User: Here are a target and the starting design of a minibinder against it.

Target, 5-formyltetrahydrofolate cyclo-ligase from Thermobrachium celere: MKSELRSKLIEVRKKLSKEDVEARSRKVVENILNWDVFNRCSVVMLYSSYRNEVDLDYIADELIRINKTVVYPKSIKETYDIVPYKVDSKSQLIKGAYGILEPISTEKIDKNLIDIILVPGVAFDKMGYRLGYGAGYYDRFLKDYKGIKVGVCYDFQIVEDVYRDDHDVKMDYLVCERGILKL

Starting binder: QRPLTPWQQHALDFLREDYGSILTEEDLEKFAQFVQFLDDGKEAADFAAYVSEELLELFADFIGDFAH

Folding the sequences together gives this model.
Amino acid sequence: MKSELRSKLIEVRKKLSKEDVEARSRKVVENILNWDVFNRCSVVMLYSSYRNEVDLDYIADELIRINKTVVYPKSIKETYDIVPYKVDSKSQLIKGAYGILEPISTEKIDKNLIDIILVPGVAFDKMGYRLGYGAGYYDRFLKDYKGIKVGVCYDFQIVEDVYRDDHDVKMDYLVCERGILKL
Amino acid sequence: QRPLTPWQQHALDFLREDYGSILTEEDLEKFAQFVQFLDDGKEAADFAAYVSEELLELFADFIGDFAH
């Protein structure tokens, strides 16, 4: 069930045109930037868009312009840890072995200092649970995170049930093209 | 035959779970080689000598998603 849902939604995401990604991401970004909860946060963790995920680059640009702290994840293969790094410019993101942009040799940020994390996923359900990419990096990272967790996705990635495990972490909000859902 | 690391084996098992209905056992063996190839510091595009363009794209997309 999870594997079929995951592979199906990844294929739908991959088939989005460049124009679709741009138009949909613009709507999602507008919803985030007009959101009072987000705008009160000072230390914001983003993700680097991979293979037609919602593109958050404009958010990074805006946060840097207004001198907020922008944080990006680096995944550690052997431990399944995410290490959050401060990024002062997108030029500090370098493509790793698997084609994902990762921060290089920048300032590590204590997880407890991050006010809000924008979380990618293959799908999210209306109860706030996330279907991830399988390695479990975010599940591990978010387990003891006390700040705000926001699932970021396209409308078609919101499903009735992701078939969560008992220990999966619930998002506090979802955001898509249609707006923000408090969970 | 170089054994897979636990992480590489996990990626292979996950590919089999999600795509096993459309991939042959030979395809899965090629994926294991692909992940080792990348971890040895080689470029994904250079693996085109061993698999079709279609399969290479699937492998590259999958491993990036899995590692993301």
């Amino acid at each position: 069930m999870k594997s079929e849902l995951r592979s199906k939604l990844i294929e739908v995401r991959k088939k989005l045109s460049k124009e679709d990604v741009e138009a949909r991401s613009r709507k999602v970004v507008e919803n985030i930037l007009n959101w009072d909860v987000f705008n009160r946060c000072s230390v914001v963790m983003l993700y680097s868009s991979y293979r037609n995920e919602v593109d958050l680059d404009y958010i990074a640009d805006e946060l840097i312009r207004i001198n907020k702290t922008v944080v990006y994840p680096k995944s550690i293969k052997e431990t399944y840890d995410i290490v959050p790094y401060k990024v002062d410019s997108k030029s500090q993101l370098i493509k790793g072995a698997y084609g994902i942009l990762e921060p290089i040799s920048t300032e590590k940020i204590d997880k407890n200092l991050i006010d809000i994390i924008l979380v990618p996923g293959v799908a999210f359900d209306k109860m706030g649970y996330r279907l991830g990419y399988g390695a479990g990096y975010y599940d591990r990272f978010l387990k003891d995170y006390k700040g705000i967790k926001v699932g970021v996705c396209y409308d078609f990635q919101i499903v009735e049930d992701v078939y969560r495990d008992d220990h999966d972490v619930k998002m506090d909000y979802l955001v898509c093209e249609r707006g923000i859902l408090k969970l | 035959q170089r054994p897979l690391t636990p992480w590489q084996q996990h990626a292979l098992d996950f590919l089999r779970e999600d795509y096993g209905s459309i991939l042959t056992e030979e395809d899965l063996e090629k994926f294991a080689q692909f992940v080792q190839f990348l971890d040895d510091g080689k470029e994904a595009a250079d693996f085109a000598a061993y698999v079709s363009e279609e399969l290479l794209e699937l492998f590259a997309d999958f491993i990036g998603d899995f590692a993301h």

How does the binder sit?

Model: Every structure and binding outcome here is a computational prediction, not a measurement. The binder's first helix runs past the target's Ser3, Arg6, Tyr80 and Tyr137. Its second helix reaches Lys77 and Tyr98, while its fourth helix and tail lie against Tyr50, Arg51 and the loop from Tyr133 to Ala135. Each candidate is compared with the parent sequence, the best design up to that point.

User: What do Leu38Glu and Glu57Leu do together? Leu38, in helix 2, rests on the target's Tyr98, and Glu57, in helix 4, grazes its Arg51.

Model: The predicted effect is strongly negative, and no reliable binding pose emerges. A carboxylate may be a poor substitute for leucine against an aromatic ring, though either mutation could be responsible.

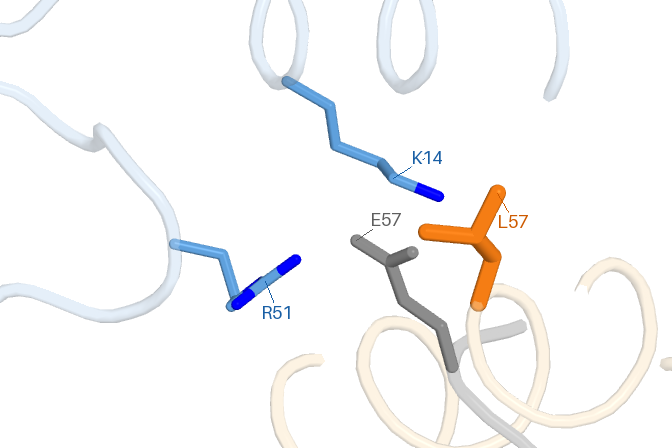
Glu57Leu overlaid on the parent's pose, with the old side chain gray, the new one orange and the target's Lys14 and Arg51 blue. Only one of the repeated predictions is pictured each time, with dashes for its possible hydrogen bonds; a bond that most other predictions lack is treated as absent in the text.

User: What about Trp7Tyr with Asp18Tyr, in helix 1? Trp7 lies against the target's Lys77, Tyr80 and Tyr98 and hydrogen-bonds to Tyr137. Asp18 touches its Ser3 and forms a salt bridge with Arg6.

Model: This pair is computed to be unfavorable. Tyr7 keeps the same partners, while Tyr18 touches Ser3 and Arg6 but replaces the salt bridge with a hydrogen bond. The lost charge pairing may matter, as may the smaller ring at position 7.

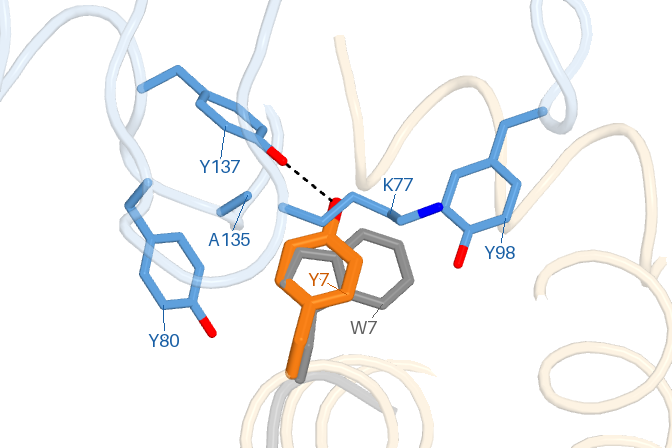
Trp7Tyr among the target's Lys77, Tyr80, Tyr98 and Tyr137.

User: And Phe14Trp with Gly64Met? Phe14, in helix 1, meets the target's Arg6, Tyr133 and Gly134. Gly64, in helix 4, only skims Tyr50, Tyr98 and Ile100.

Model: The predicted effect is negative. Trp14 loses Tyr133, and Met64 settles against Tyr50 and Gly99. The binder's Ala60 and Asp65 lose their hold on Tyr50, and its His68 leaves Tyr133, suggesting that the added bulk displaces neighbors.

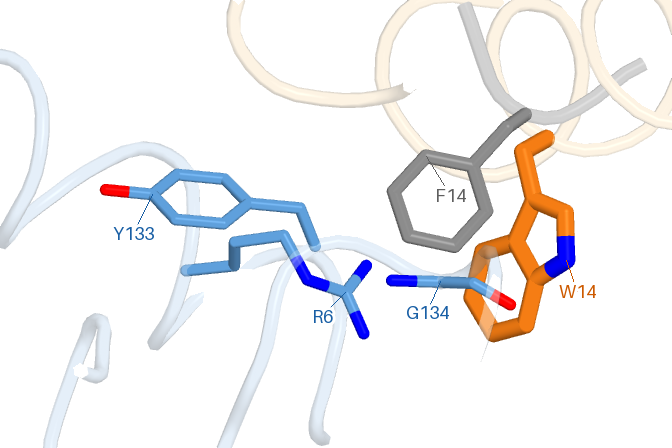
Phe14Trp beside the target's Arg6, Tyr133 and Gly134.

User: How do His10Asn and Phe66Asp fare? His10, in helix 1, rests on and hydrogen-bonds to the target's Tyr80. Phe66, in helix 4, covers its Gly134 and Ala135.

Model: They are computed to be highly unfavorable, leaving no dependable pose. Both rings go at once, so the blame cannot be divided, but burying an aspartate against that small, nonpolar patch is plausibly costly.

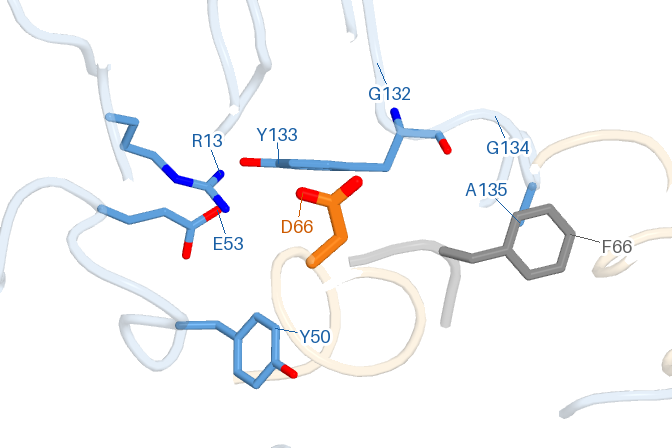
Phe66Asp overlaid on the parent's pose near the target's Tyr133, Gly134 and Ala135.

User: What of Gly64Leu with Ala67Val in helix 4? Gly64 makes only glancing contact, and Ala67 touches the target's Tyr98.

Model: The combination is computed to be unfavorable. Val67 stays on Tyr98, while Leu64 contacts Tyr50, Tyr98, Gly99 and Ile100. Its backbone and the binder's Asp65 now hydrogen-bond to Tyr50, but Ala60's backbone bond there disappears. The extra packing may come at the price of shifting the helix.

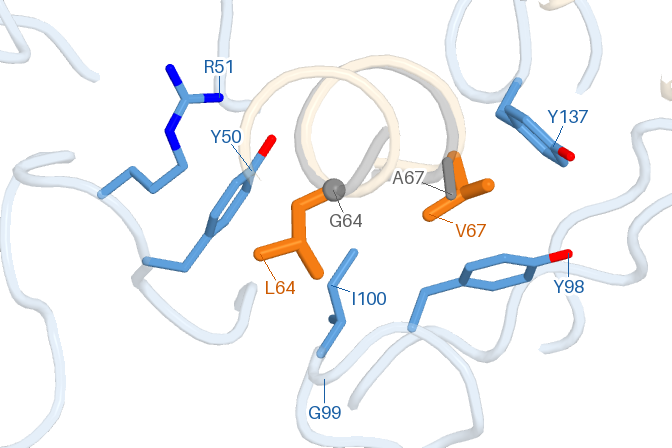
Gly64Leu and Ala67Val near the target's Tyr50, Tyr98, Gly99 and Ile100.

User: Suppose those same two residues undergo Gly64Val and Ala67Leu instead?

Model: The predicted effect is neutral, so the parent stays. Val64 meets the target's Tyr50 and Ile100. Leu67 reaches Lys77, Tyr98, Ile100 and Tyr137, with a backbone hydrogen bond to Ser75. However, the binder's Ala60 and Asp65 let go of Tyr50, and its Asp61 loses a salt bridge with Lys14. Gains and losses seem to cancel.

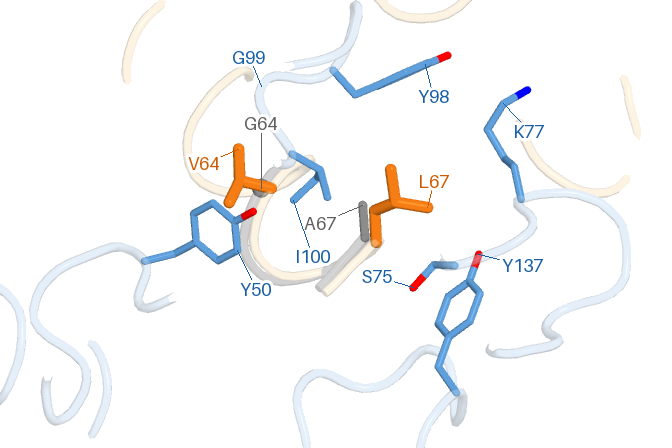
Gly64Val and Ala67Leu among the target's Tyr50, Ser75, Lys77, Tyr98, Ile100 and Tyr137.

User: What does Asp65Leu do alone? This helix 4 aspartate forms a salt bridge with the target's Arg13 and lies against Tyr50 and Tyr133.

Model: It is computed to be favorable and enters the parent sequence. Leu65 gives up the salt bridge, keeps both tyrosines and adds Ile10 and Arg51. The backbone of the binder's Ala67 also gains a hydrogen bond to Ser75. These largely nonpolar surroundings probably suit an uncharged side chain better than a carboxylate, which is costly to strip of water.

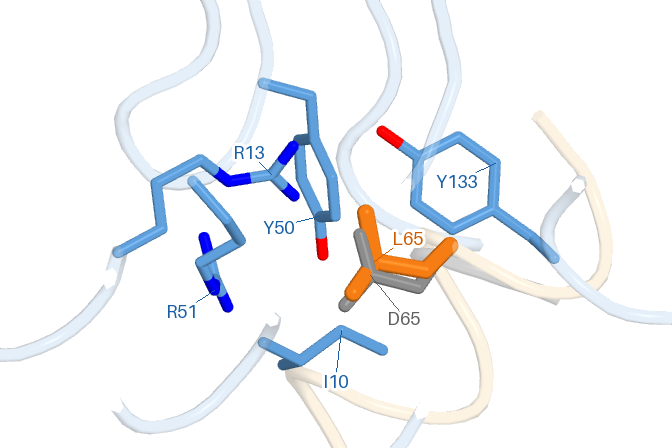
Asp65Leu among the target's Ile10, Arg13, Tyr50, Arg51 and Tyr133.

User: And Asp39Asn? In helix 2, Asp39 makes a salt bridge with the target's Lys77 and a hydrogen bond to Tyr98.

Model: Here the predicted effect is negative. Asn39 keeps neither interaction and merely brushes Tyr98, although the binder's Val35 now touches that ring. Since the two side chains are similar in shape, the charge is probably what counts.

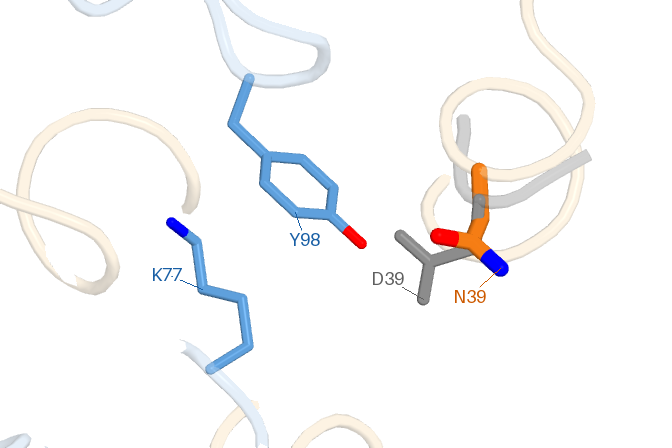
Asp39Asn beside the target's Lys77 and Tyr98.

User: How about Phe14Gln with His68Gln? Phe14 now touches the target's Arg6 and Gly134. His68, in the tail, hydrogen-bonds to Glu53 and also lies against Ile100 and Tyr133.

Model: The pair is computed to be favorable, and both are carried forward. Gln14 retains only Gly134, Gln68 keeps just the Glu53 hydrogen bond, and the binder's His10 gains contact with Ala135. Flexible amides may let the binder settle more comfortably, but the contacts do not clearly explain the gain or assign it to either mutation.

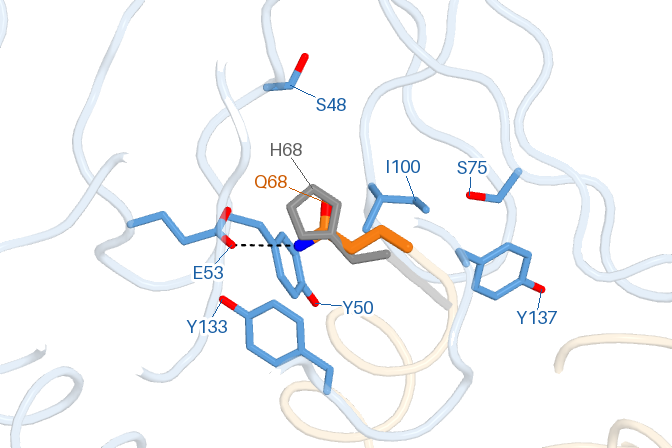
His68Gln near the target's Glu53, Ile100 and Tyr133.

User: What happens with Trp7Asp? The tryptophan sits among the target's Lys77, Tyr80 and Tyr98, hydrogen-bonding to Tyr137 and the Lys77 backbone.

Model: The predicted effect is severely negative, with no trustworthy pose. This single mutation marks Trp7 as a likely anchor. A short, charged side chain cannot fill the space between the tyrosines, even with a lysine nearby.

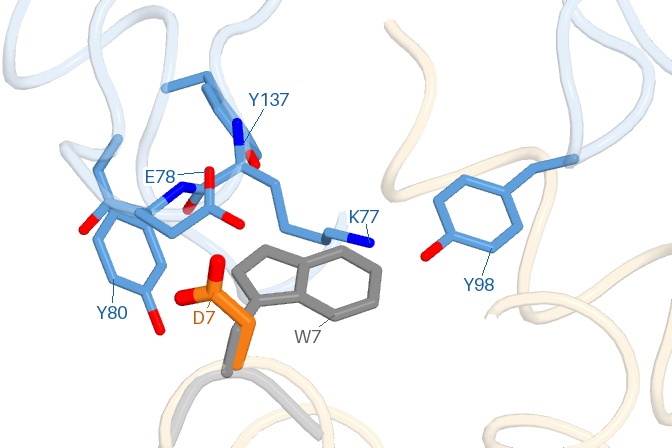
Trp7Asp overlaid on the parent's pose among the target's Lys77, Tyr80, Tyr98 and Tyr137.

User: And Gln14Gly with Glu17Met in helix 1? Gln14 touches the target's Gly134, and Glu17 its Ser3.

Model: The computed result is essentially unchanged, and neither is adopted. Gly14 has no lasting contact, Met17 stays on Ser3, and the binder's Gln68 loses its bond to Glu53. Both mutated positions appear to contribute little.

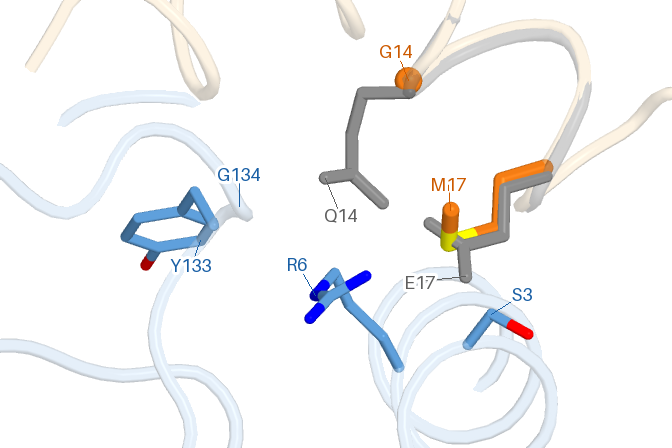
Gln14Gly and Glu17Met near the target's Ser3, Arg6 and Gly134.

User: What about Asp18Ser with Tyr19Met? Besides touching the target's Ser3 and pairing with Arg6, Asp18 makes a backbone hydrogen bond to Ser7. Tyr19, beside it in helix 1, rests on Ser7.

Model: This candidate is computed to be very unfavorable. Ser18 keeps only the backbone bond, and Met19 has no stable partner. The binder's Leu65 gains contact with Arg51, but Gln68 loses Glu53. Removing both the salt bridge and the ring probably loosens this end of helix 1.

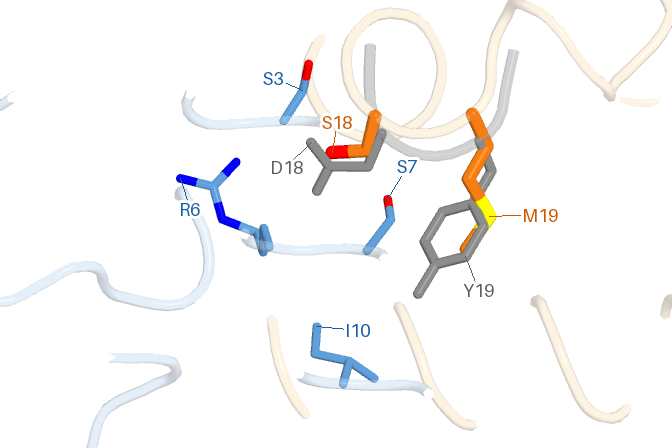
Asp18Ser and Tyr19Met near the target's Ser3, Arg6 and Ser7.

User: What does Asp18Asn do by itself to those contacts with Ser3, Arg6 and Ser7?

Model: Its predicted effect is negative. Asn18 is left with only a hydrogen bond to the target's Arg6. Tyrosine, serine and asparagine all lack aspartate's charge, and this isolated mutation is the clearest sign that the salt bridge matters.

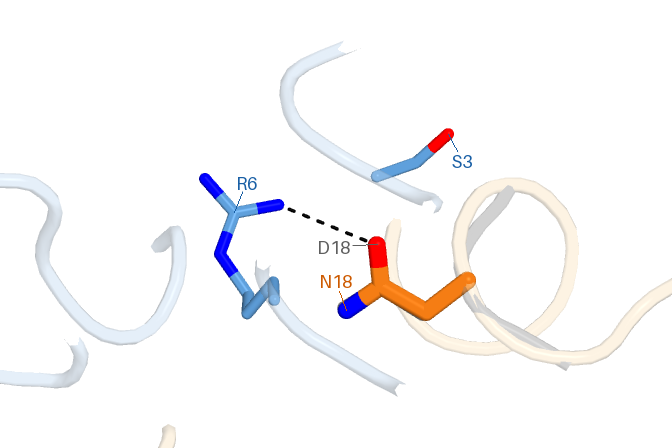
Asp18Asn beside the target's Ser3 and Arg6.

User: How do Ala60Arg and Leu65Asn fare in helix 4? Ala60's backbone hydrogen-bonds to the target's Tyr50, and Leu65 contacts Ile10, Tyr50 and Tyr133.

Model: They are computed to be about neutral, so the parent is retained. Arg60 keeps the backbone bond but approaches the similarly charged Arg51. Asn65 stays on both tyrosines and trades Ile10 for a hydrogen bond to Arg13. The binder's Gln68 gains Tyr133, while its Glu57 loses a salt bridge with Lys14. Position 65 may therefore accept an uncharged polar residue, though the two mutations could offset each other.

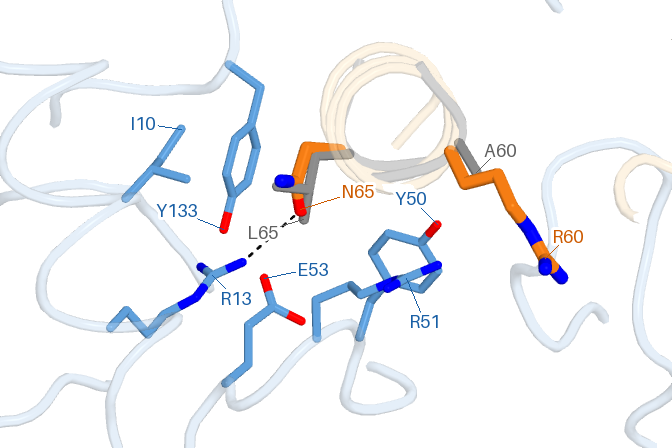
Ala60Arg and Leu65Asn near the target's Ile10, Arg13, Tyr50, Arg51 and Tyr133.

User: And Gln14Arg, where the glutamine touches only the target's Gly134?

Model: The predicted effect is negligible, and Gln14 remains. Arg14 contacts Gly134 and Arg6, while the binder's Glu17 leaves Ser3. The added packing may balance repulsion from Arg6.

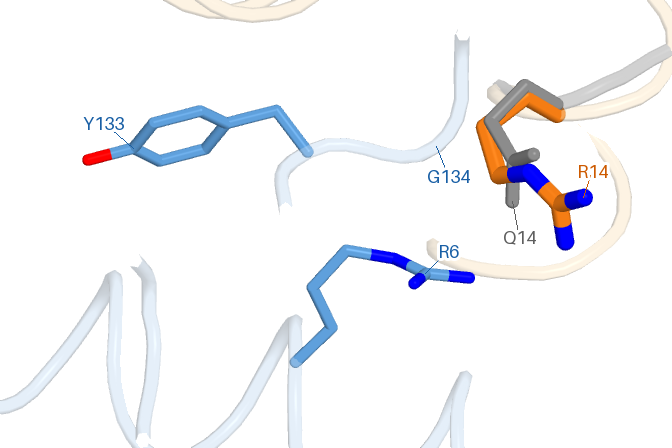
Gln14Arg beside the target's Arg6, Tyr133 and Gly134.

User: What of Ala60Glu with Ala67Ser? Their backbones hydrogen-bond to the target's Tyr50 and Ser75, respectively, and Ala67 also touches Tyr98.

Model: The predicted effect is positive, and both join the parent sequence. Glu60 and Ser67 make the same contacts as the alanines, so the interface offers no direct explanation. Glutamate might complement the positive charge around Arg51, but neither mutation is assessed alone.

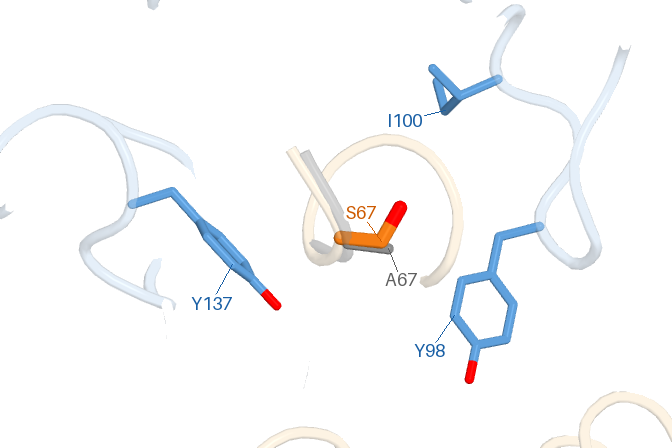
Ala67Ser near the target's Tyr98, Ile100 and Tyr137.

User: What about Glu57Gln with Gln68Tyr? Glu57 just grazes the target's Lys14, and Gln68 hydrogen-bonds to Glu53.

Model: Together they are computed to be unfavorable. Gln57 brushes Lys14 and Arg51. Tyr68 contacts Tyr47, Glu53, Ile100 and Pro120, and hydrogen-bonds to Glu53 and the Ser48 backbone, while its own backbone bonds to Ser75. These richer contacts do not explain the decline. The ring may strain the tail, or the acid lost near Lys14 may matter.

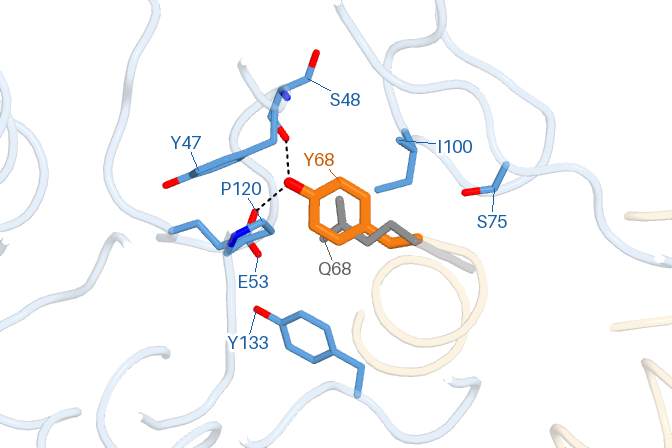
Gln68Tyr among the target's Tyr47, Ser48, Glu53, Ser75, Ile100 and Pro120.

User: And Glu60Tyr with Gln68Glu? Glu60 holds the target's Tyr50 through its backbone, and Gln68 has its bond to Glu53.

Model: The predicted effect is strongly negative. Tyr60 keeps its backbone bond, touches Tyr98 and hydrogen-bonds to the Gly99 backbone. Glu68 gains a backbone bond to Ser75 but puts a negative charge beside Glu53, and the binder's His10 loses Ala135. Repulsion from Glu53 is a likely cause, though the change at position 60 may contribute.

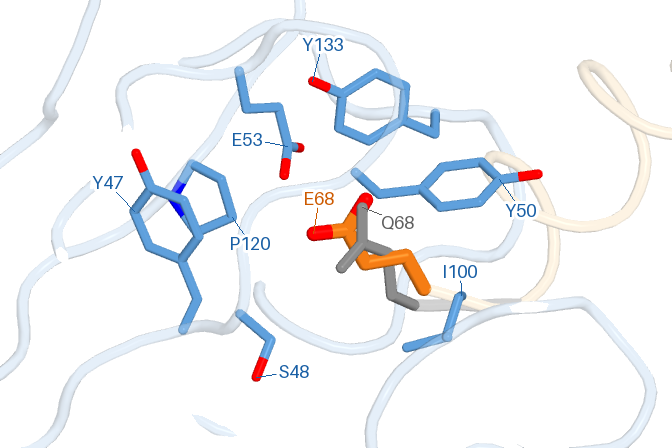
Gln68Glu near the target's Ser48, Tyr50, Glu53 and Tyr133.

User: Which design comes out best, and what does this target want?

Model: The best carries Phe14Gln, Ala60Glu, Asp65Leu, Ala67Ser and His68Gln. It is predicted to be far better than the starting design, with a confidently modelled interface.

Final binder: QRPLTPWQQHALDQLREDYGSILTEEDLEKFAQFVQFLDDGKEAADFAAYVSEELLELFEDFIGLFSQ

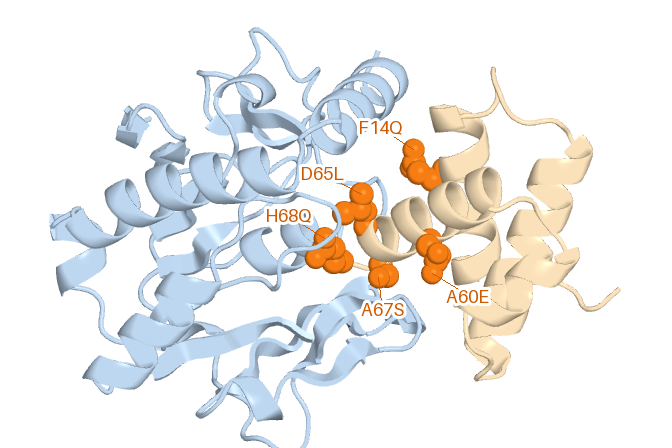
The final complex, with the target pale blue, the binder pale orange and the side chains that differ from the start as orange spheres.

The predictions favor tryptophan at binder position 7, among the target's Lys77, Tyr80, Tyr98 and Tyr137, and acids at 18 and 39 to pair with Arg6 and Lys77. Position 65 favors an uncharged side chain such as leucine between Tyr50 and Tyr133, and 68 a modest hydrogen-bond donor such as glutamine facing Glu53. His10, Tyr19, Leu38 and Phe66 seem worth keeping, though that evidence comes from paired mutations, as does the support for Glu60 and Ser67. Asp61 retains its salt bridges with Lys14 and Arg51 but is never varied. Position 14 tolerates glutamine, glycine or arginine.

The predictions argue against neutralizing Asp18 or Asp39 and against an acid at position 7. More tentatively, they discourage acids at 38, 66 and 68, and bulk at 64, where each larger residue tried comes with the loss of position 60's backbone bond to Tyr50.